# Substitutions in a nanobody directed at a HIT domain protein

The target is a bacterial HIT domain-containing protein from the Terrabacteria group. Its site consists of a short helical stretch near the N-terminus and several neighbouring loops, which mix hydrophobic and charged side chains.

Target sequence: MDCLFCKMIKGDVPCKKIYEDDLVIGILDLYPDSDGHTLIIPKEHYEDLTKIPNELLIHINDVVKEIMPTLMDKMKAKSFSTRVNYGESQAIKHYHMHLLPNYHMKPVTIKQDEAYDILKDVFKSN

Starting nanobody: QVQLQESGGGLVQAGGSLRLSCAASGTIFNPDITGWYRQAPGKERELVASIIGEDDLDYADSVKGRFTISRDNAKNTVYLQMNSLKPEDTAVYYCAVFRITRGVPLRVEDYWGQGTQVTVSS

Predicted structure:
């Protein structure tokens, strides 16, 4: 299997995981477009929006609703965007949703390492 | 292209220390992800330490406080300092680096060393 996200989910490739449940993980993008740029990625491999089951899309949206207020607060964000790419703009052929605090409102101001240090324990379940 | 070569393995008594080195030839300038992995007989390979980006270090819970990953970019070498070794640390240790080339599709190139044996006697 040559999918980067599948390798990260399996634990074969390190990633900056800030959220996890039975169905999805949330990781920081290596090349963020905004502070705290996060990817929500289903653990099961679906190539794109046309392949992923609707029930999983509902779950992903529920996760976003749950974590968005805290993600915005920790990143000092006043706005929030989500983005799903399809076709030529989808760089990795494993469905994922981009979470983008302050997208197009402010430049990236912190390193991804700093964002990770802020967020890595914030969404853990006990 | 890029070749990784581990060294520094061997036999050590429990409580001892070893320093593993992983030298890259063919020059990778600042790989995006670097990791040390280990595989004990009959077990799946596991990640024990990683560097993501410049300075994001992480460790498996089983080695936290005992192992330290570091990188010397001038020597194109990554290290794993292993202290307070336990018999449970016995495994073949592998280094890996990952280069991510932006584009559509995104390209991931992974490079693995051949492994070095670490044996910790009780």
């Amino acid at each position: 299997m040559d999918c980067l996200f599948c390798k990260m989910i399996k634990g074969d490739v390190p990633c900056k995981k800030i959220y996890e449940d039975d169905l999805v993980i949330g990781i920081l993008d290596l090349y963020p477009d905004s502070d705290g740029h996060t990817l929500i990625i289903p653990k099961e491999h679906y190539e794109d929006l046309t392949k992923i089951p609707n029930e999983l899309l509902i779950h992903i949206n529920d996760v976003v609703k749950e974590i968005m207020p805290t993600l915005m607060d920790k990143m000092k964000a006043k706005s929030f965007s989500t983005r799903v790419n399809y076709g030529e703009s989808q760089a990795i052929k494993h469905y994922h949703m981009h979470l983008l605090p302050n997208y197009h409102m402010k430049p990236v101001t912190i390193k991804q390492d700093e964002a990770y240090d802020i967020l890595k324990d914030v969404f853990k379940s006990n | 292209q890029v070749q990784l070569q581990e060294s520094g393995g061997g036999l050590v008594q429990a409580g001892g220390s070893l320093r593993l080195s992983c030298a890259a030839s063919g020059t990778i300038f600042n790989p995006d992800i670097t990791g040390w992995y280990r595989q004990a007989p009959g077990k799946e390979r596991e990640l024990v330490a990683s560097i993501i980006g410049e300075d994001d270090l992480d460790y498996a819970d089983s080695v936290k406080g005992r192992f330290t990953i570091s990188r010397d970019n001038a020597k194109n070498t990554v290290y794993l300092q292993m202290n307070s070794l336990k018999p449970e640390d016995t495994a073949v240790y592998y280094c890996a680096v990952f280069r991510i080339t932006r584009g559509v599709p995104l390209r991931v190139e992974d490079y693995w060393g051949q492994g070095t044996q670490v044996t910790v006697s009780s």

Residues are numbered sequentially along each chain, without an antibody numbering scheme. All structures are predicted, and every verdict on binding is computed from them rather than measured. Each mutant is built on and compared with the best design so far, called the reference, which is initially the starting nanobody.

## 1. D32N

D32N is predicted to leave binding about where it is. In CDR1, Asp32 hydrogen-bonds to target Tyr31, and neutral Asn32 does the same, suggesting that this contact needs no charge. The reference stands.

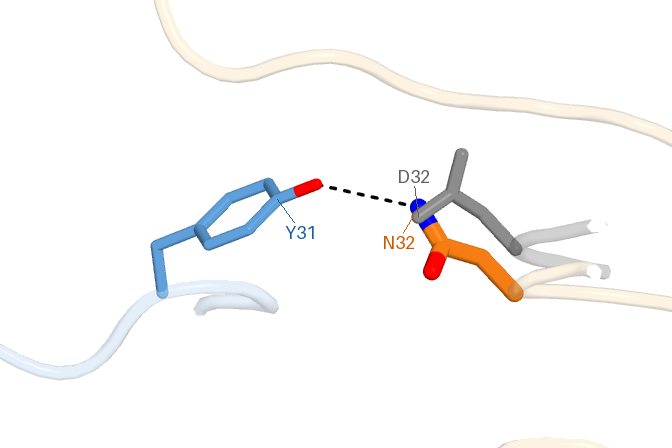
D32N beside target Tyr31, with the old side chain gray, the new one orange and target residues blue, as in all close-ups. Only one of the repeated predictions is pictured each time, with dashes for its possible hydrogen bonds; the text counts only contacts that most of the models share.

## 2. I33S and F98Y

With I33S and F98Y in place, the binder falls far below the reference in predicted binding. Ile33 in CDR1 rests on target Pro14 and Leu30, and Phe98 in CDR3 on target Val13. Both substitutions bring hydroxyls to hydrophobic contacts, so either could be responsible; the mutant cannot be placed reliably.

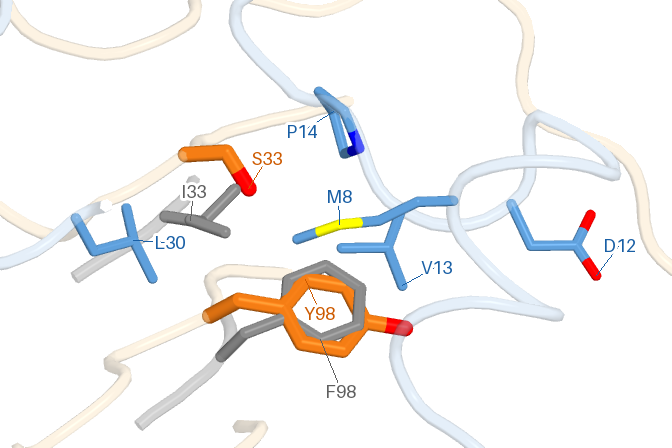
I33S and F98Y with target Met8, Asp12, Val13, Pro14 and Leu30.

## 3. S50F and F98A

After S50F and F98A, predicted binding is reduced, and no dependable complex emerges. Phenylalanine may crowd target Pro14, which the small Ser50 of CDR2 touches, while alanine removes the ring that meets target Val13. Their effects cannot be separated.

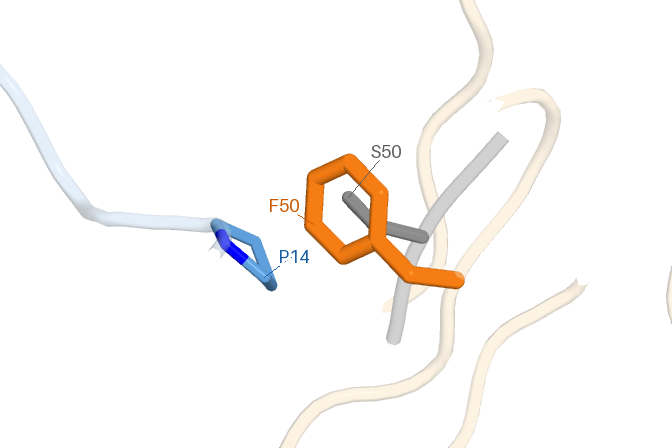
S50F near target Pro14.

## 4. R102Y

The R102Y mutant's modelled binding trails that of the reference. Arg102 in CDR3 lies against target Tyr31. A rigid, neutral ring may be a poor replacement for its long, flexible, charged side chain, although the mutant's pose is too uncertain to show this.

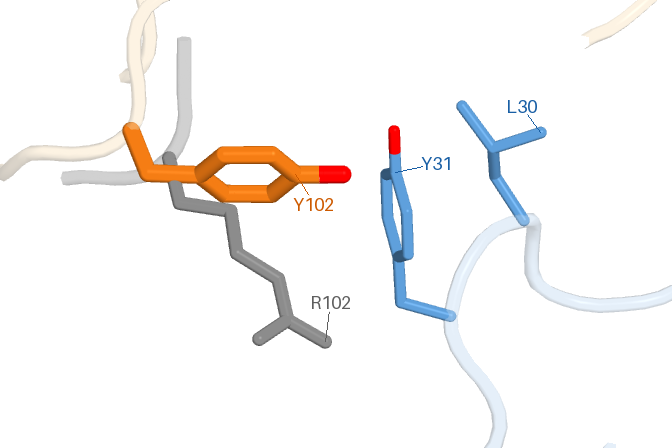
R102Y with target Leu30 and Tyr31.

## 5. I52A and L106M

Spanning CDR2 and CDR3, I52A and L106M greatly weaken predicted binding. Ile52 covers target Pro14, Cys15 and Lys16, while Leu106 contacts target Ala91 and Ile92 and forms a backbone hydrogen bond with Ala91. Truncating Ile52 plausibly costs packing, but the pose is unresolved and methionine may contribute.

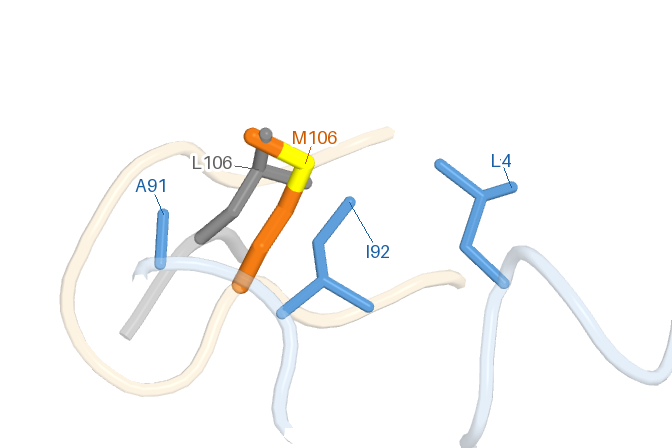
L106M with target Leu4, Ala91 and Ile92.

## 6. I33R

Once it carries I33R, the binder is expected to hold the target far more loosely, and its placement becomes uncertain. This single substitution suggests that the hydrophobic surface of target Pro14 and Leu30, which suits isoleucine, cannot accommodate a long, charged side chain.

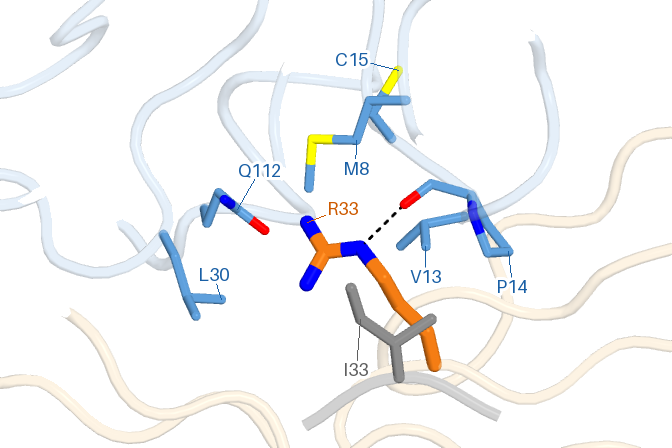
I33R among target Met8, Val13, Pro14, Cys15, Leu30 and Gln112.

## 7. G103H

G103H impairs predicted binding and leaves no reliable pose. Gly103 only grazes target Ala91, so lost contacts explain little. Glycine may permit a bend in CDR3 that histidine disfavors.

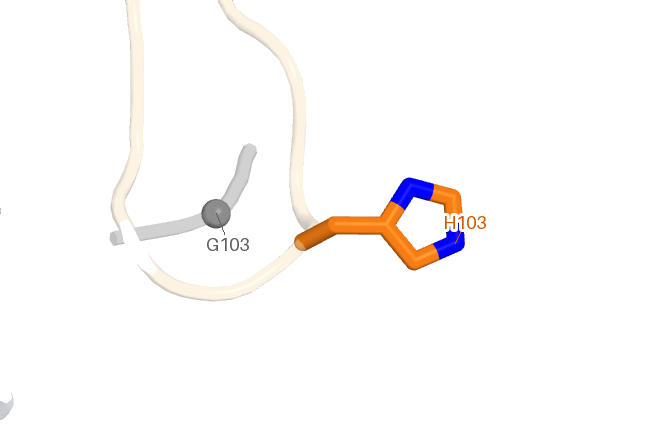
G103H, with no target residue close enough to be drawn.

## 8. F98I and D110E

With F98I and D110E in place, the binder roughly matches the reference in predicted binding. Ile98 preserves the contact with target Val13. In CDR3, Asp110 has no steady partner, whereas Glu110 forms a salt bridge with target Lys7. The bridge brings no net gain here, and neither substitution is retained.

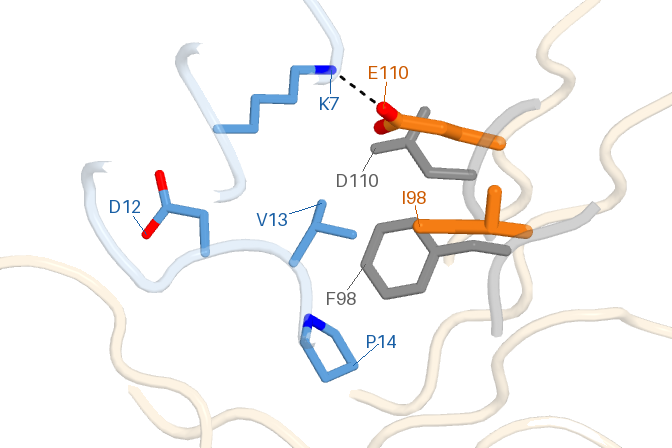
F98I and D110E with target Lys7, Asp12, Val13 and Pro14.

## 9. F98M and P105A

Predicted binding after F98M and P105A is lower, with no trustworthy pose. Flexible methionine replaces the ring against target Val13. Pro105 scarcely meets target Ala91 but may stiffen CDR3, so either substitution could loosen the loop.

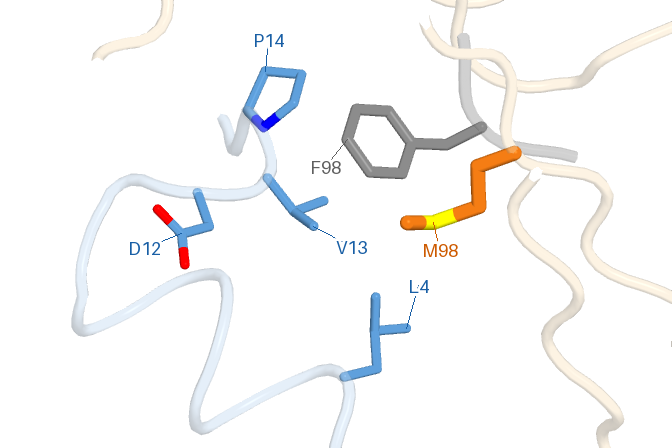
F98M with target Leu4, Asp12, Val13 and Pro14.

## 10. S50E

The S50E mutant's predicted binding is far poorer than the reference's. Its pose is undetermined, but a larger, charged side chain probably fits badly where Ser50 meets target Pro14. Together with the S50F mutant, this suggests limited room.

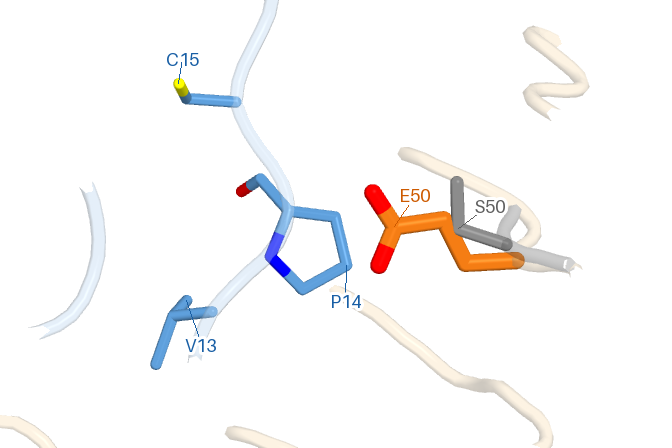
S50E laid onto the earlier design's pose, with target Val13, Pro14 and Cys15.

## 11. L106A

In CDR3, L106A leaves predicted binding essentially as it is. Ala106 loses target Ile92 but keeps both the packing and the backbone hydrogen bond with target Ala91. The backbone thus seems to matter more than the side chain, which casts suspicion on I52A in mutant 5. The reference keeps leucine.

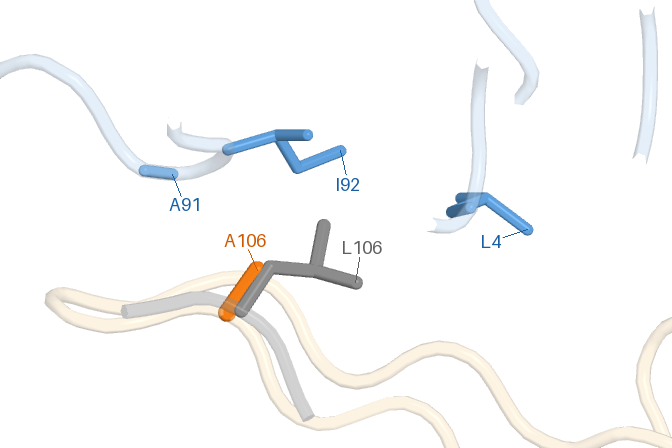
L106A with target Leu4, Ala91 and Ile92.

## 12. V104K and V108L

Carrying V104K and V108L in CDR3, the binder is predicted to bind much as before. Lys104 lies against target Glu88, as valine does, but forms no salt bridge despite the opposite charges. Leu108 keeps target Leu4 and also reaches Lys7, while binder Tyr37 loses its packing against target Asp12. The reference is unchanged.

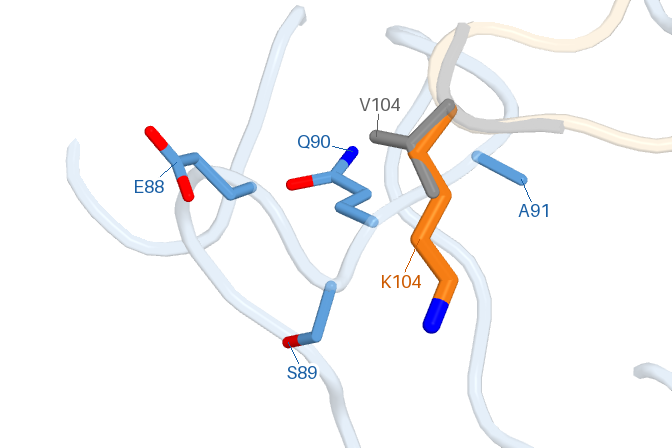
V104K beside target Glu88, Ser89, Gln90 and Ala91.

## 13. P31D and V104L

P31D and V104L together improve predicted binding. Pro31 in CDR1 has no lasting contact, whereas Asp31 hydrogen-bonds to target Tyr31, which binder Asp32 releases. Leu104 meets target Ser89 and Ala91 instead of Glu88. Elsewhere, binder Ile100 gains target Leu4, Arg102 pairs with target Asp33, and Ile52 loses target Pro14 and Cys15. This comparison cannot apportion the credit, and the double mutant becomes the reference.

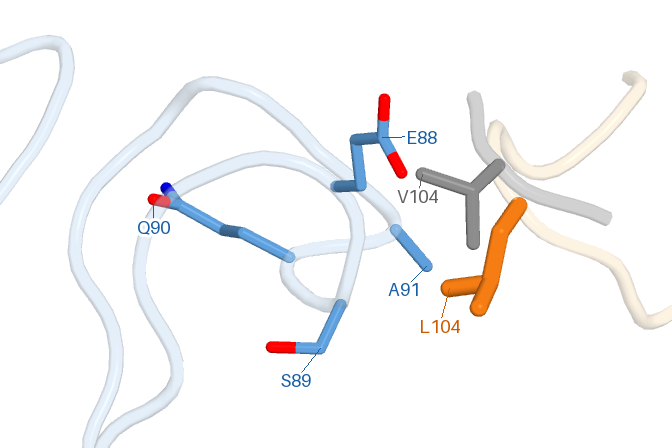
V104L beside target Glu88, Ser89, Gln90 and Ala91.

## 14. D110E

With D110E in place, the binder outperforms the new reference in predicted binding. One extra methylene appears to bring the carboxylate within reach of target Lys7, giving a salt bridge that aspartate lacks. Framework Glu44 also pairs with target Lys10, so the binder now engages both helical lysines. The substitution is carried forward.

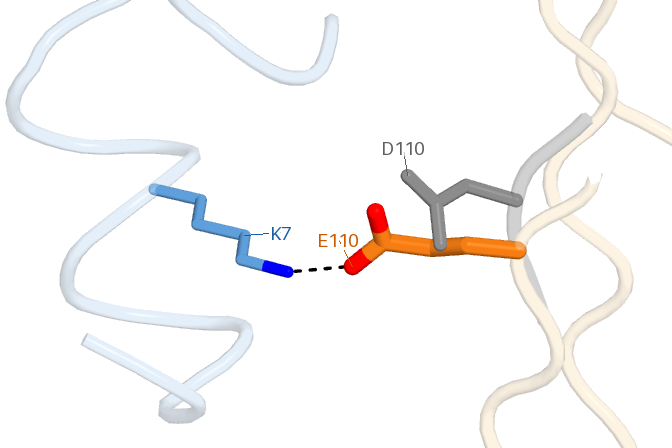
D110E with target Lys7.

## 15. L104V

Modelled binding after the reversion L104V is reduced, so leucine stays. Both side chains touch target Ser89 and Ala91, and the contacts alone do not explain the difference; leucine's longer reach may give a closer fit. The result supports a contribution from V104L in mutant 13.

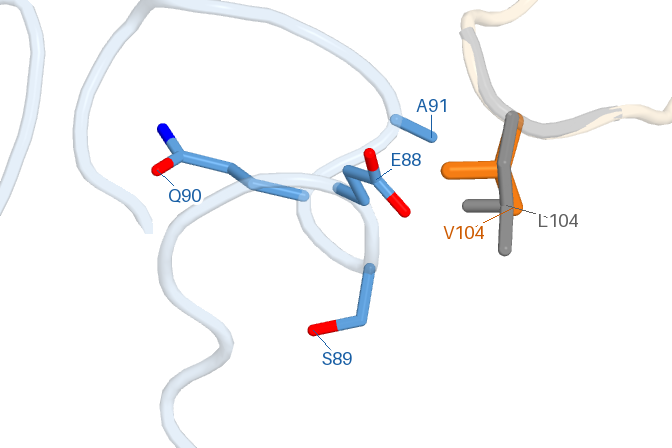
L104V beside target Glu88, Ser89, Gln90 and Ala91.

## 16. F98I

The F98I mutant's predicted binding surpasses that of the reference, which it replaces. Ile98 only brushes target Val13, against which phenylalanine packs, so added contact is not the explanation. The smaller side chain may help CDR3 settle. The same pair, Ile98 and Glu110, brings no gain in mutant 8, suggesting that the benefit depends on Asp31, Leu104 or both.

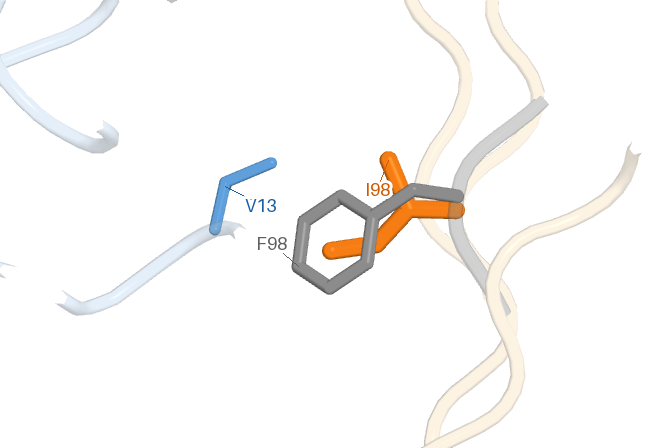
F98I with target Val13.

## 17. I33M and D58Y

In CDR1 and CDR2, I33M and D58Y weaken predicted binding. Met33 retains target Pro14, Tyr58 packs against it where aspartate hardly reaches, and framework Leu47 joins them. More contact with this proline is evidently not enough, and the cause of the loss is unclear. The reference stands.

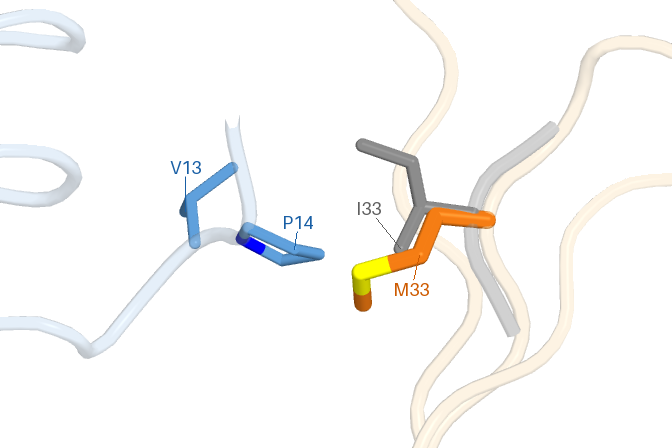
I33M with target Val13 and Pro14.

## 18. R102N and L104I

Once given R102N and L104I, the binder is expected to bind more loosely. Asn102 still touches target Tyr31 but lacks arginine's hydrogen bond to its backbone. Ile104 keeps target Ser89 and loses Ala91. Either loss could account for the decline, and neither substitution is kept.

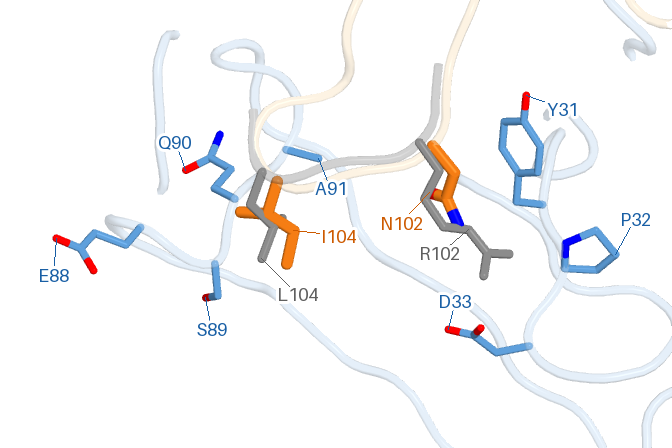
L104I and R102N with target Tyr31, Pro32, Asp33, Glu88, Ser89, Gln90 and Ala91.

## What the target wants from a binder

The best design is mutant 16, which carries P31D, F98I, V104L and D110E. Its predicted binding is far better than that of the starting nanobody, and its interface is modelled with confidence.

Final sequence: QVQLQESGGGLVQAGGSLRLSCAASGTIFNDDITGWYRQAPGKERELVASIIGEDDLDYADSVKGRFTISRDNAKNTVYLQMNSLKPEDTAVYYCAVIRITRGLPLRVEEYWGQGTQVTVSS

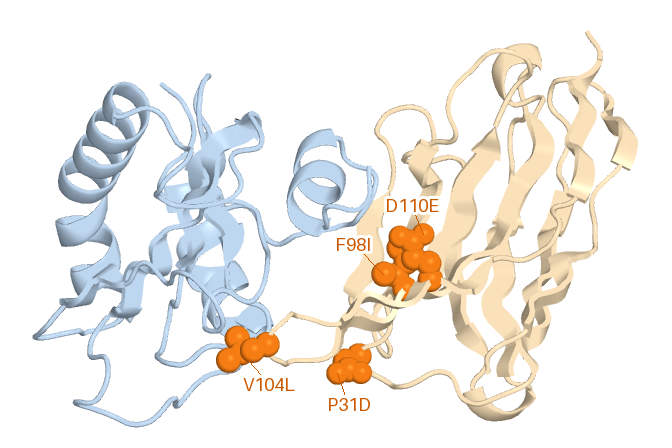
The final complex, with the target pale blue, the binder pale orange and side chains that differ from the start as orange spheres.

The predictions favor hydrophobic contacts supported by acidic side chains that reach the target's lysines. Binder Ile33 rests on Pro14, Ile100 on Leu4 and Leu30, and Val108 on Leu4, while Glu110, Glu44 and Asp56 pair with Lys7, Lys10 and Lys16, respectively. At position 110, glutamate is preferred to the shorter aspartate.

CDR3 carries much of the interface. Its Arg102 engages target Tyr31, leucine at 104 fits Ser89 and Ala91 better than valine, and position 106 supplies a backbone hydrogen bond to Ala91 even as alanine. Isoleucine is favored at 98 in the final background.

The predictions most strongly disfavor charge near target Pro14, namely arginine at binder position 33 or glutamate at 50. They also argue against tyrosine at 102, histidine in place of Gly103 and, less certainly, bulk at 50 or truncation of Ile52.